A binder for this protein kinase domain-containing protein has to cover a chemically mixed surface, built largely from loops, where aromatic rings, prolines and exposed backbone lie beside charged side chains. The problem is to bury the nonpolar parts without stranding the polar ones. Every structure and outcome described here comes from computation, and none from measurement.

The target sequence is MNYLKQFQGRFIGIMKWEDFETFWKLLKNQSNDWFFYDLTTKVPTQKINIHNDLNKIHNIIKELHQERYCGIVYSDDLQQPTMVKIFHPKNLGKSCGSSKNPPLPQWVISKIKPIDLSYLLPKEKTNWLSKFFK

The starting design, a 75-residue minibinder that meets the target with two helices, is SKLEKVRNARFFIQEGLAFLAYGIMVYEDRVKDVKDKNSEKYKEYKKKLESIKKDYEEYKKLKKEASKKIKELKQ

Predicted structure:
């Protein structure tokens, strides 16, 4: 399985907080052998136990994301996850118009080895999206 | 290839639309919950809601342009 192909595949967004808590418990119970990719750091090369990382993210969400709906966690499968995208709550409401990069998840956990996703986005402050249409 | 680059851009636009739609939902709730429609909080939320809606419409336009370009490049 190609990491980019999976990353660009179909995901299920978790909206109800009860469903989020159920899903997070499920993840914690199978926290061995995941690639943990914090997109603000270097791409991981080895699988780890992510239990502590899941607890840290859970605490960030509880502290900073007090909305009626979760809406920031997306999984390829809610029962047998192999890739999960998590957006940071601080990015809600920030402008992301055509002159800025699209929103990215803060964390991606996966069973397959990630590639460096930063290479997919230009670092230019100009309208990077229009480059692809001309 | 140029086709691959445009497909990647459309994907990120599509992910952007999902996040912007969620942002619209959140800010519509925030605007609705403010009791004082003359407060600075209400004005701030309305301004942010309109900004997110503007970004959402721009991304919809860009998605259509990307899809059209993909069809052209496949011919």
């Amino acid at each position: 399985m190609n990491y980019l192909k999976q990353f660009q595949g179909r995901f299920i967004g978790i909206m109800k907080w009860e469903d989020f808590e159920t899903f997070w418990k499920l993840l914690k119970n199978q926290s061995n052998d995941w690639f943990f990719y914090d997109l603000t750091t270097k791409v991981p090369t080895q699988k780890i136990n992510i239990h502590n990382d899941l607890n840290k993210i859970h605490n960030i969400i509880k502290e900073l994301h007090q909305e009626r709906y979760c809406g920031i966690v997306y999984s390829d499968d809610l029962q047998q996850p192999t890739m999960v995208k998590i957006f940071h709550p601080k990015n809600l409401g920030k402008s992301c118009g055509s002159s800025k990069n699209p929103p990215l998840p803060q964390w991606v956990i996966s069973k397959i080895k990630p590639i460096d996703l930063s290479y997919l986005l230009p670092k230019e402050k100009t309208n990077w999206l229009s480059k692809f249409f001309k | 290839s140029k086709l691959e680059k445009v497909r990647n851009a459309r994907f990120f636009i599509q992910e952007g639309l999902a996040f912007l739609a969620y942002g619209i939902m959140v800010y519509e709730d925030r605007v609705k919950d403010v009791k004082d429609k003359n407060s600075e909080k209400y004005k701030e939320y309305k301004k942010k809601l309109e900004s997110i809606k503007k970004d959402y419409e721009e991304y919809k336009k860009l998605k259509k342009e990307a899809s059209k370009k993909i069809k052209e490049l496949k011919q």

Each candidate is made from, and compared with, the best design so far, called the parent. All changes are in the binder.

The first candidate combines Y59F and E65M in the second helix. Y59 touches target C96, G97 and P102 and hydrogen-bonds to the C96 backbone, while E65 lies against target F133. The binder bearing both is predicted to outperform the parent, and replaces it. F59 gives up the hydrogen bond but reaches target K100, N101 and L129, and M65 stays on F133. Both changes plausibly suit nonpolar surroundings, though neither can be credited alone.

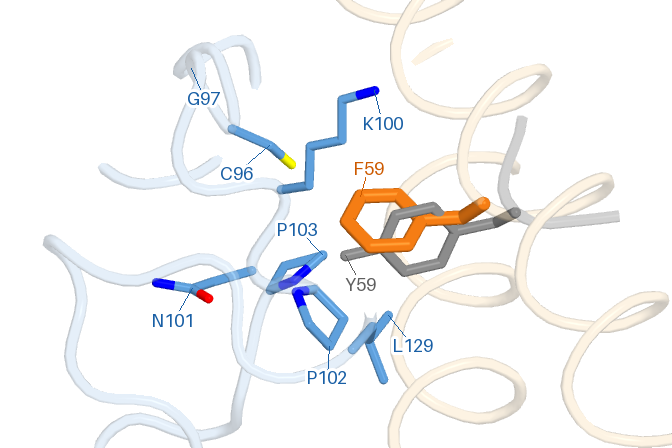
Y59F near target C96, K100, N101 and P102, with the old side chain gray, the new one orange and target residues blue. Only one of the repeated predictions is pictured each time, with dashes for its possible hydrogen bonds; only those that persist from model to model count as bonds in the text.

The next candidate pairs F11D with Y27F in the first helix, where F11 contacts target F7 and Q8, and Y27 contacts target G93. Predicted binding improves, and both changes are carried forward. D11 forms a salt bridge with target R10, and F27 adds contact with target L92. The gain could come from the charge pair, the nonpolar packing or both.

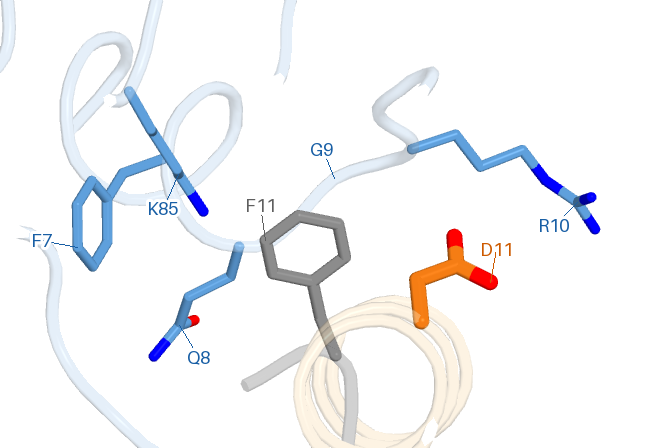
F11D beside target F7, Q8, G9 and R10.

A9I enlarges a first-helix alanine that rests on target F132. Engineered into the parent, it preserves modelled binding and is not retained. I9 also reaches target F133, but the extra contact apparently adds little.

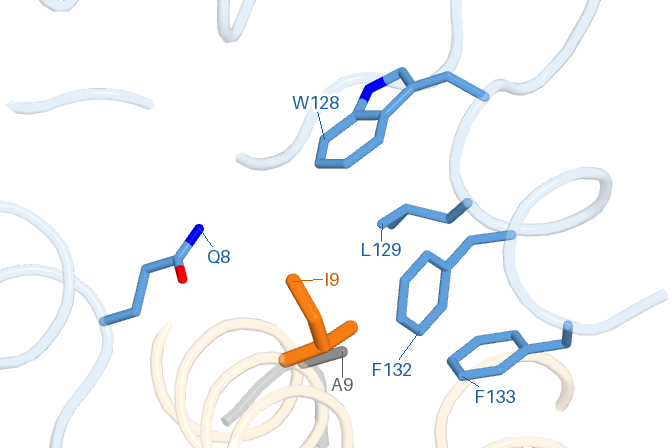
A9I beside target F132 and F133.

Y22H alters a first-helix ring that touches target M15, H65, Y69, C70, G71 and L92, with hydrogen bonds to H65 and the backbone of Y69 and C70. This binder is predicted to perform like the parent, which stands. Histidine keeps the bonds to H65 and C70 and much of the packing, so a smaller polar ring seems sufficient.

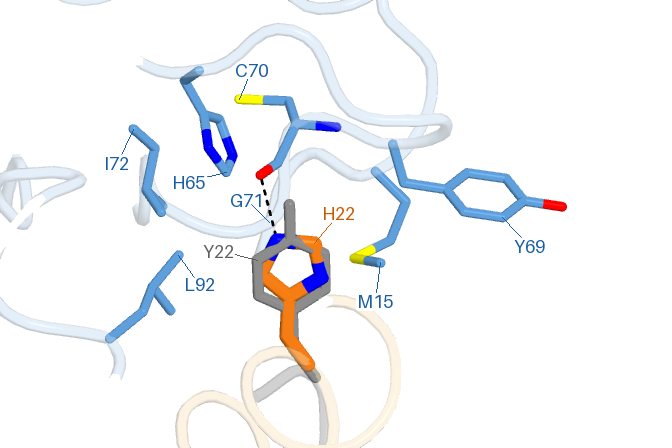
Y22H among target H65, Y69, C70, G71 and L92.

V26I lengthens a first-helix valine lying against target E67 and L92. Computed binding deteriorates sharply, and the change is rejected. No reliable model of the complex emerges, so a lack of room for the added carbon is only a conjecture.

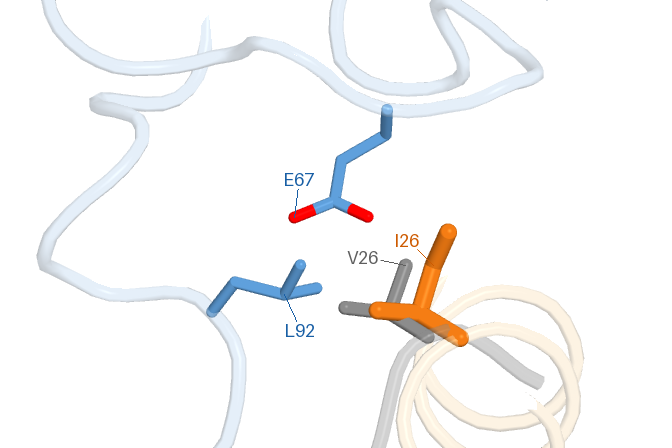
V26I with target E67 and L92.

F19Y adds a hydroxyl to a first-helix ring that contacts target F87, L92 and P103. In the parent, this change tightens predicted binding, and it is kept. Y19 holds those contacts and also meets target Y74. The longer side chain probably fills this aromatic site more fully, since no hydrogen bond is seen for the hydroxyl.

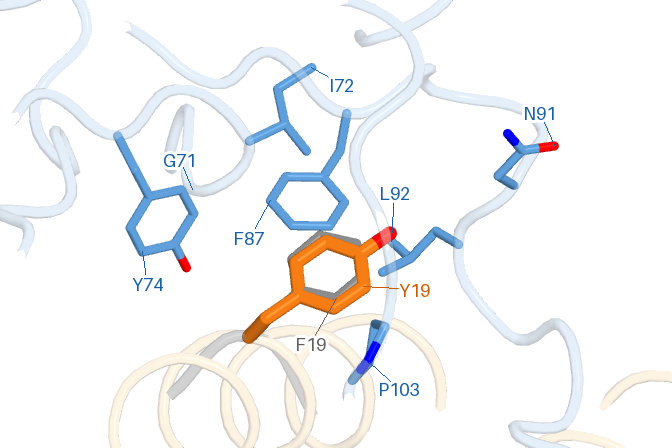
F19Y among target Y74, F87, L92 and P103.

V26H puts a polar ring in place of the valine next to target E67 and L92. The resulting binder is predicted to underperform the parent by a wide margin and is discarded. H26 touches the same residues, so its contacts do not explain the loss. Together with V26I, it suggests that this position tolerates little extra bulk.

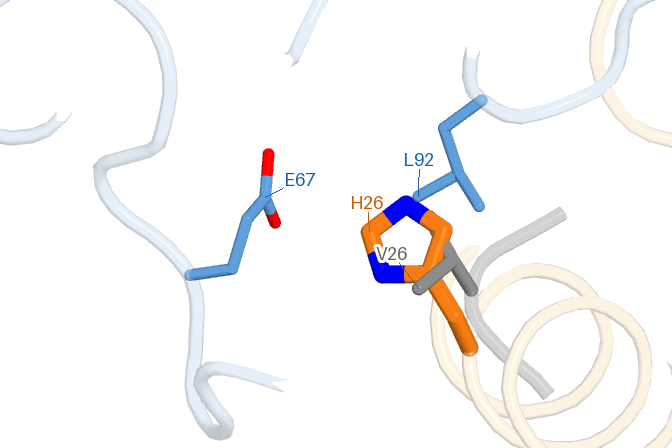
V26H with target E67 and L92.

E15T replaces a first-helix glutamate that touches target F11, Y74 and K85 and forms a salt bridge with that lysine. Modelled binding improves, and this candidate becomes the parent. T15 touches only target Y74. Burying a carboxylate beside aromatic rings may cost more in lost hydration than the salt bridge repays.

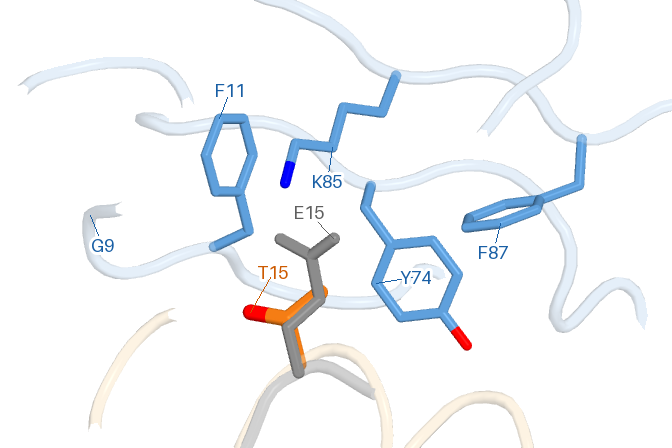
E15T near target F11, Y74 and K85.

K2Q removes a charge near the binder's N-terminus, where K2 hydrogen-bonds to the backbone of target K134. The change leaves predicted binding intact and is not adopted. Q2 loses the bond and only grazes target F132, suggesting that this peripheral bond matters little.

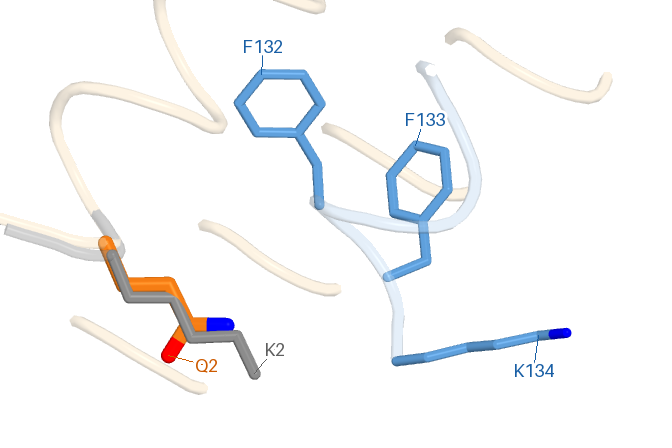
K2Q near target F132 and K134.

K2L and K5E together replace that lysine and binder K5, which rests on target F132. The binder bearing both is expected to match the parent, which is retained. L2 and E5 both lie against F132. Unless their effects cancel, this end of the helix seems indifferent to charge.

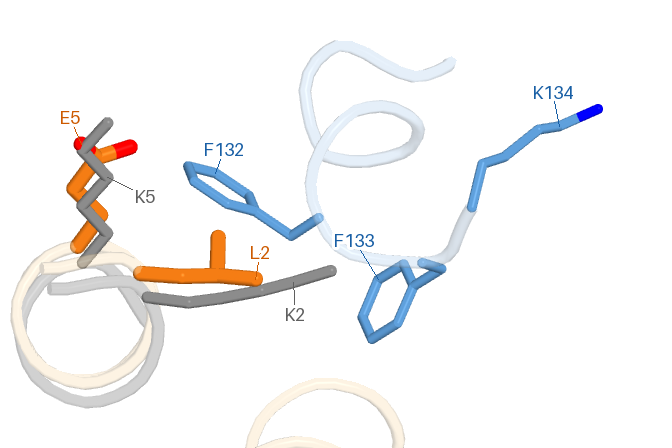
K2L and K5E near target F132 and K134.

K48R changes a second-helix lysine that makes only glancing contact with target G93. Computed binding holds steady, and the lysine stays. R48 merely brushes target L92, G93 and K94, probably too lightly to matter.

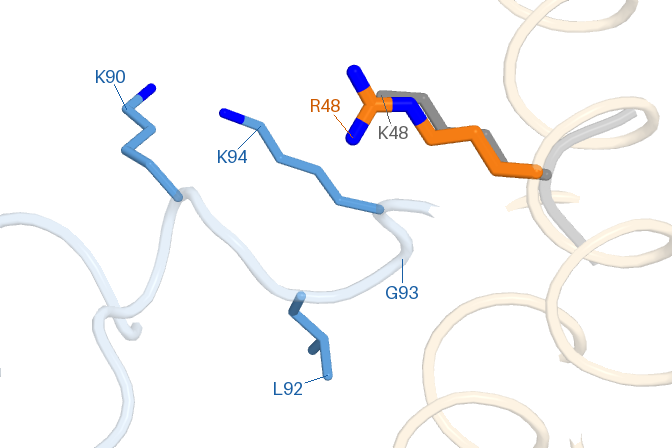
K48R near target L92, G93 and K94.

F59D substitutes a small acid for the ring lying on target C96, K100, N101 and P102. Introduced into the parent, it loosens predicted binding and is dropped. D59 instead touches target S98 and hydrogen-bonds to the S99 backbone, while binder A9, F12 and L62 lose contact with target F132, W128 and L129, respectively. The ring probably supports packing that a polar bond cannot replace.

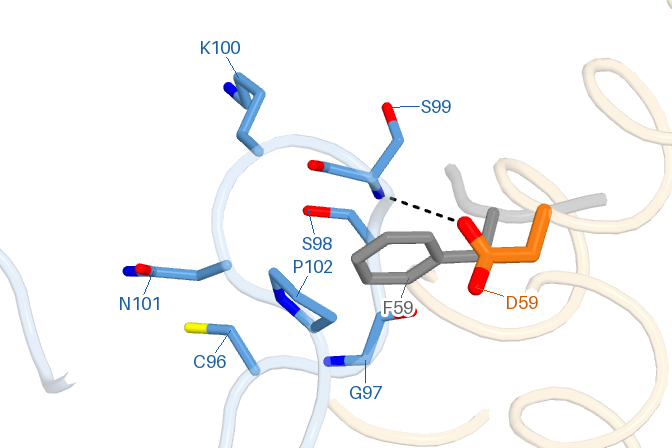
F59D beside target C96, S98, S99 and P102.

K5T shortens the binder lysine on target F132. This binder is predicted to perform as the parent does and is not taken further. T5 still touches F132, a contact that appears to accept quite different side chains.

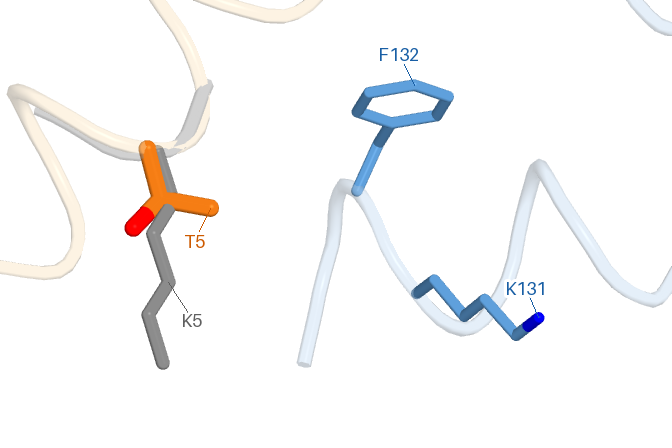
K5T beside target K131 and F132.

F27M exchanges the ring on target L92 and G93 for a flexible chain. Modelled binding deteriorates, so F27 remains. M27 touches only G93, and binder Y22 loses its hydrogen bond to target H65. A rigid ring may cover L92 better and help hold the neighboring helical turn in place.

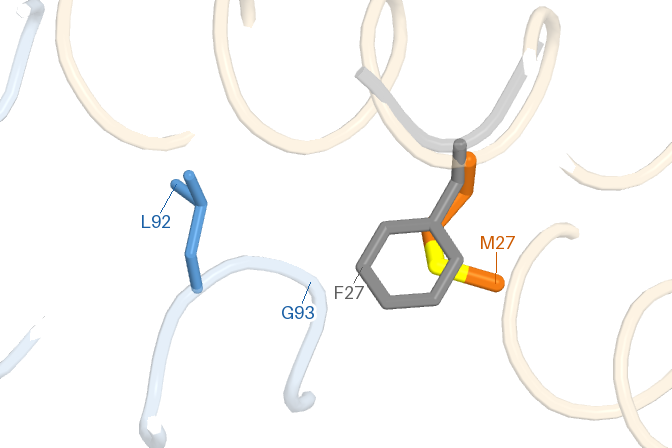
F27M beside target L92 and G93.

T15M and F59Y alter the threonine on target Y74 and the phenylalanine on the target loop from C96 to P102. Together they preserve predicted binding, and the parent stands. M15 of the binder spreads over target F11, Y74, K85 and F87, whereas Y59 shifts to target P103 and binder D55 loses hold of target C96. A gain may offset a loss, but the two effects cannot be separated.

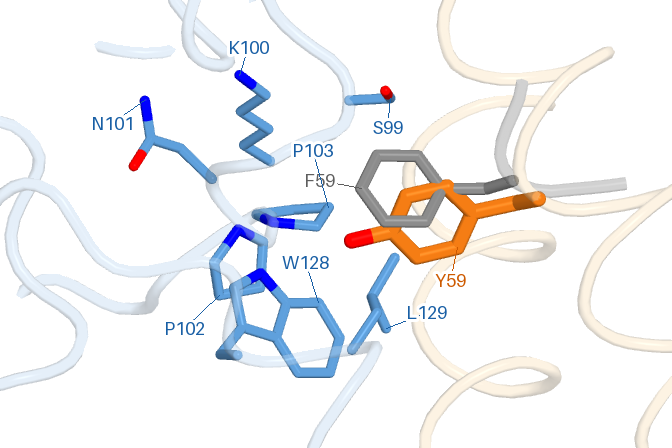
F59Y near target K100, N101, P102 and P103.

Y19F and F27M change the tyrosine on target Y74, F87, L92 and P103 and the phenylalanine on target L92 and G93. The binder bearing both is predicted to fall far below the parent and is rejected. F19 trades packing on Y74 for a backbone hydrogen bond to it and contact with target N91. M27 again misses L92, and binder Y22 loses contact with target H65. The drop exceeds that of F27M alone, consistent with a contribution from the hydroxyl of Y19.

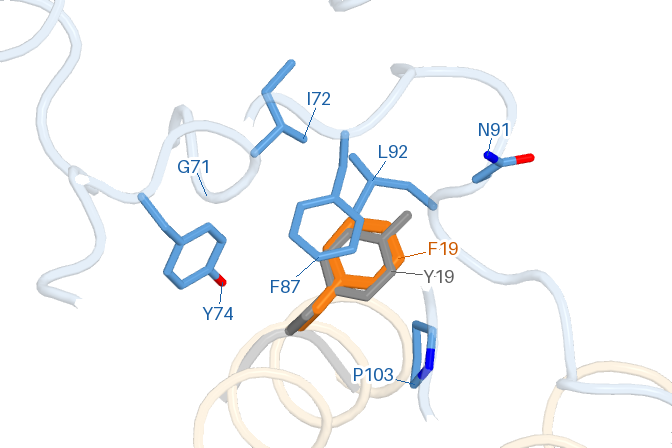
Y19F among target Y74, F87, N91, L92 and P103.

The best design is therefore the candidate that introduces E15T, which carries F11D, E15T, F19Y, Y27F, Y59F and E65M and is predicted to bind far better than the start. Its sequence is SKLEKVRNARDFIQTGLAYLAYGIMVFEDRVKDVKDKNSEKYKEYKKKLESIKKDYEEFKKLKKMASKKIKELKQ

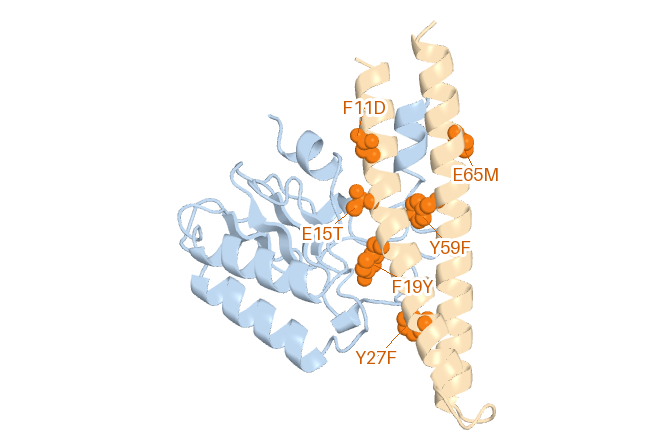
The final complex, with the target pale blue, the binder pale orange and side chains that differ from the start as orange spheres.

For this target, the predictions favor an interface carried by aromatic binder residues: tyrosine at 19 against target Y74 and F87, phenylalanine at 27 over target L92, and phenylalanine at 59 along the target loop around P102. Binder position 22 accepts tyrosine or histidine, each able to hydrogen-bond to target H65 and the nearby backbone. Valine is preferred at 26, and an uncharged threonine does better than glutamate at 15. Aspartate at 11, facing target R10, and methionine at 65, on target F133, belong to favored designs, although each is tested only alongside another change. Binder positions 2, 5, 9 and 48 tolerate the substitutions tried without predicted benefit. The predictions argue against enlarging position 26, replacing the ring at 27 with methionine or placing an acid at 59, and against assuming that an additional contact or salt bridge will improve a design.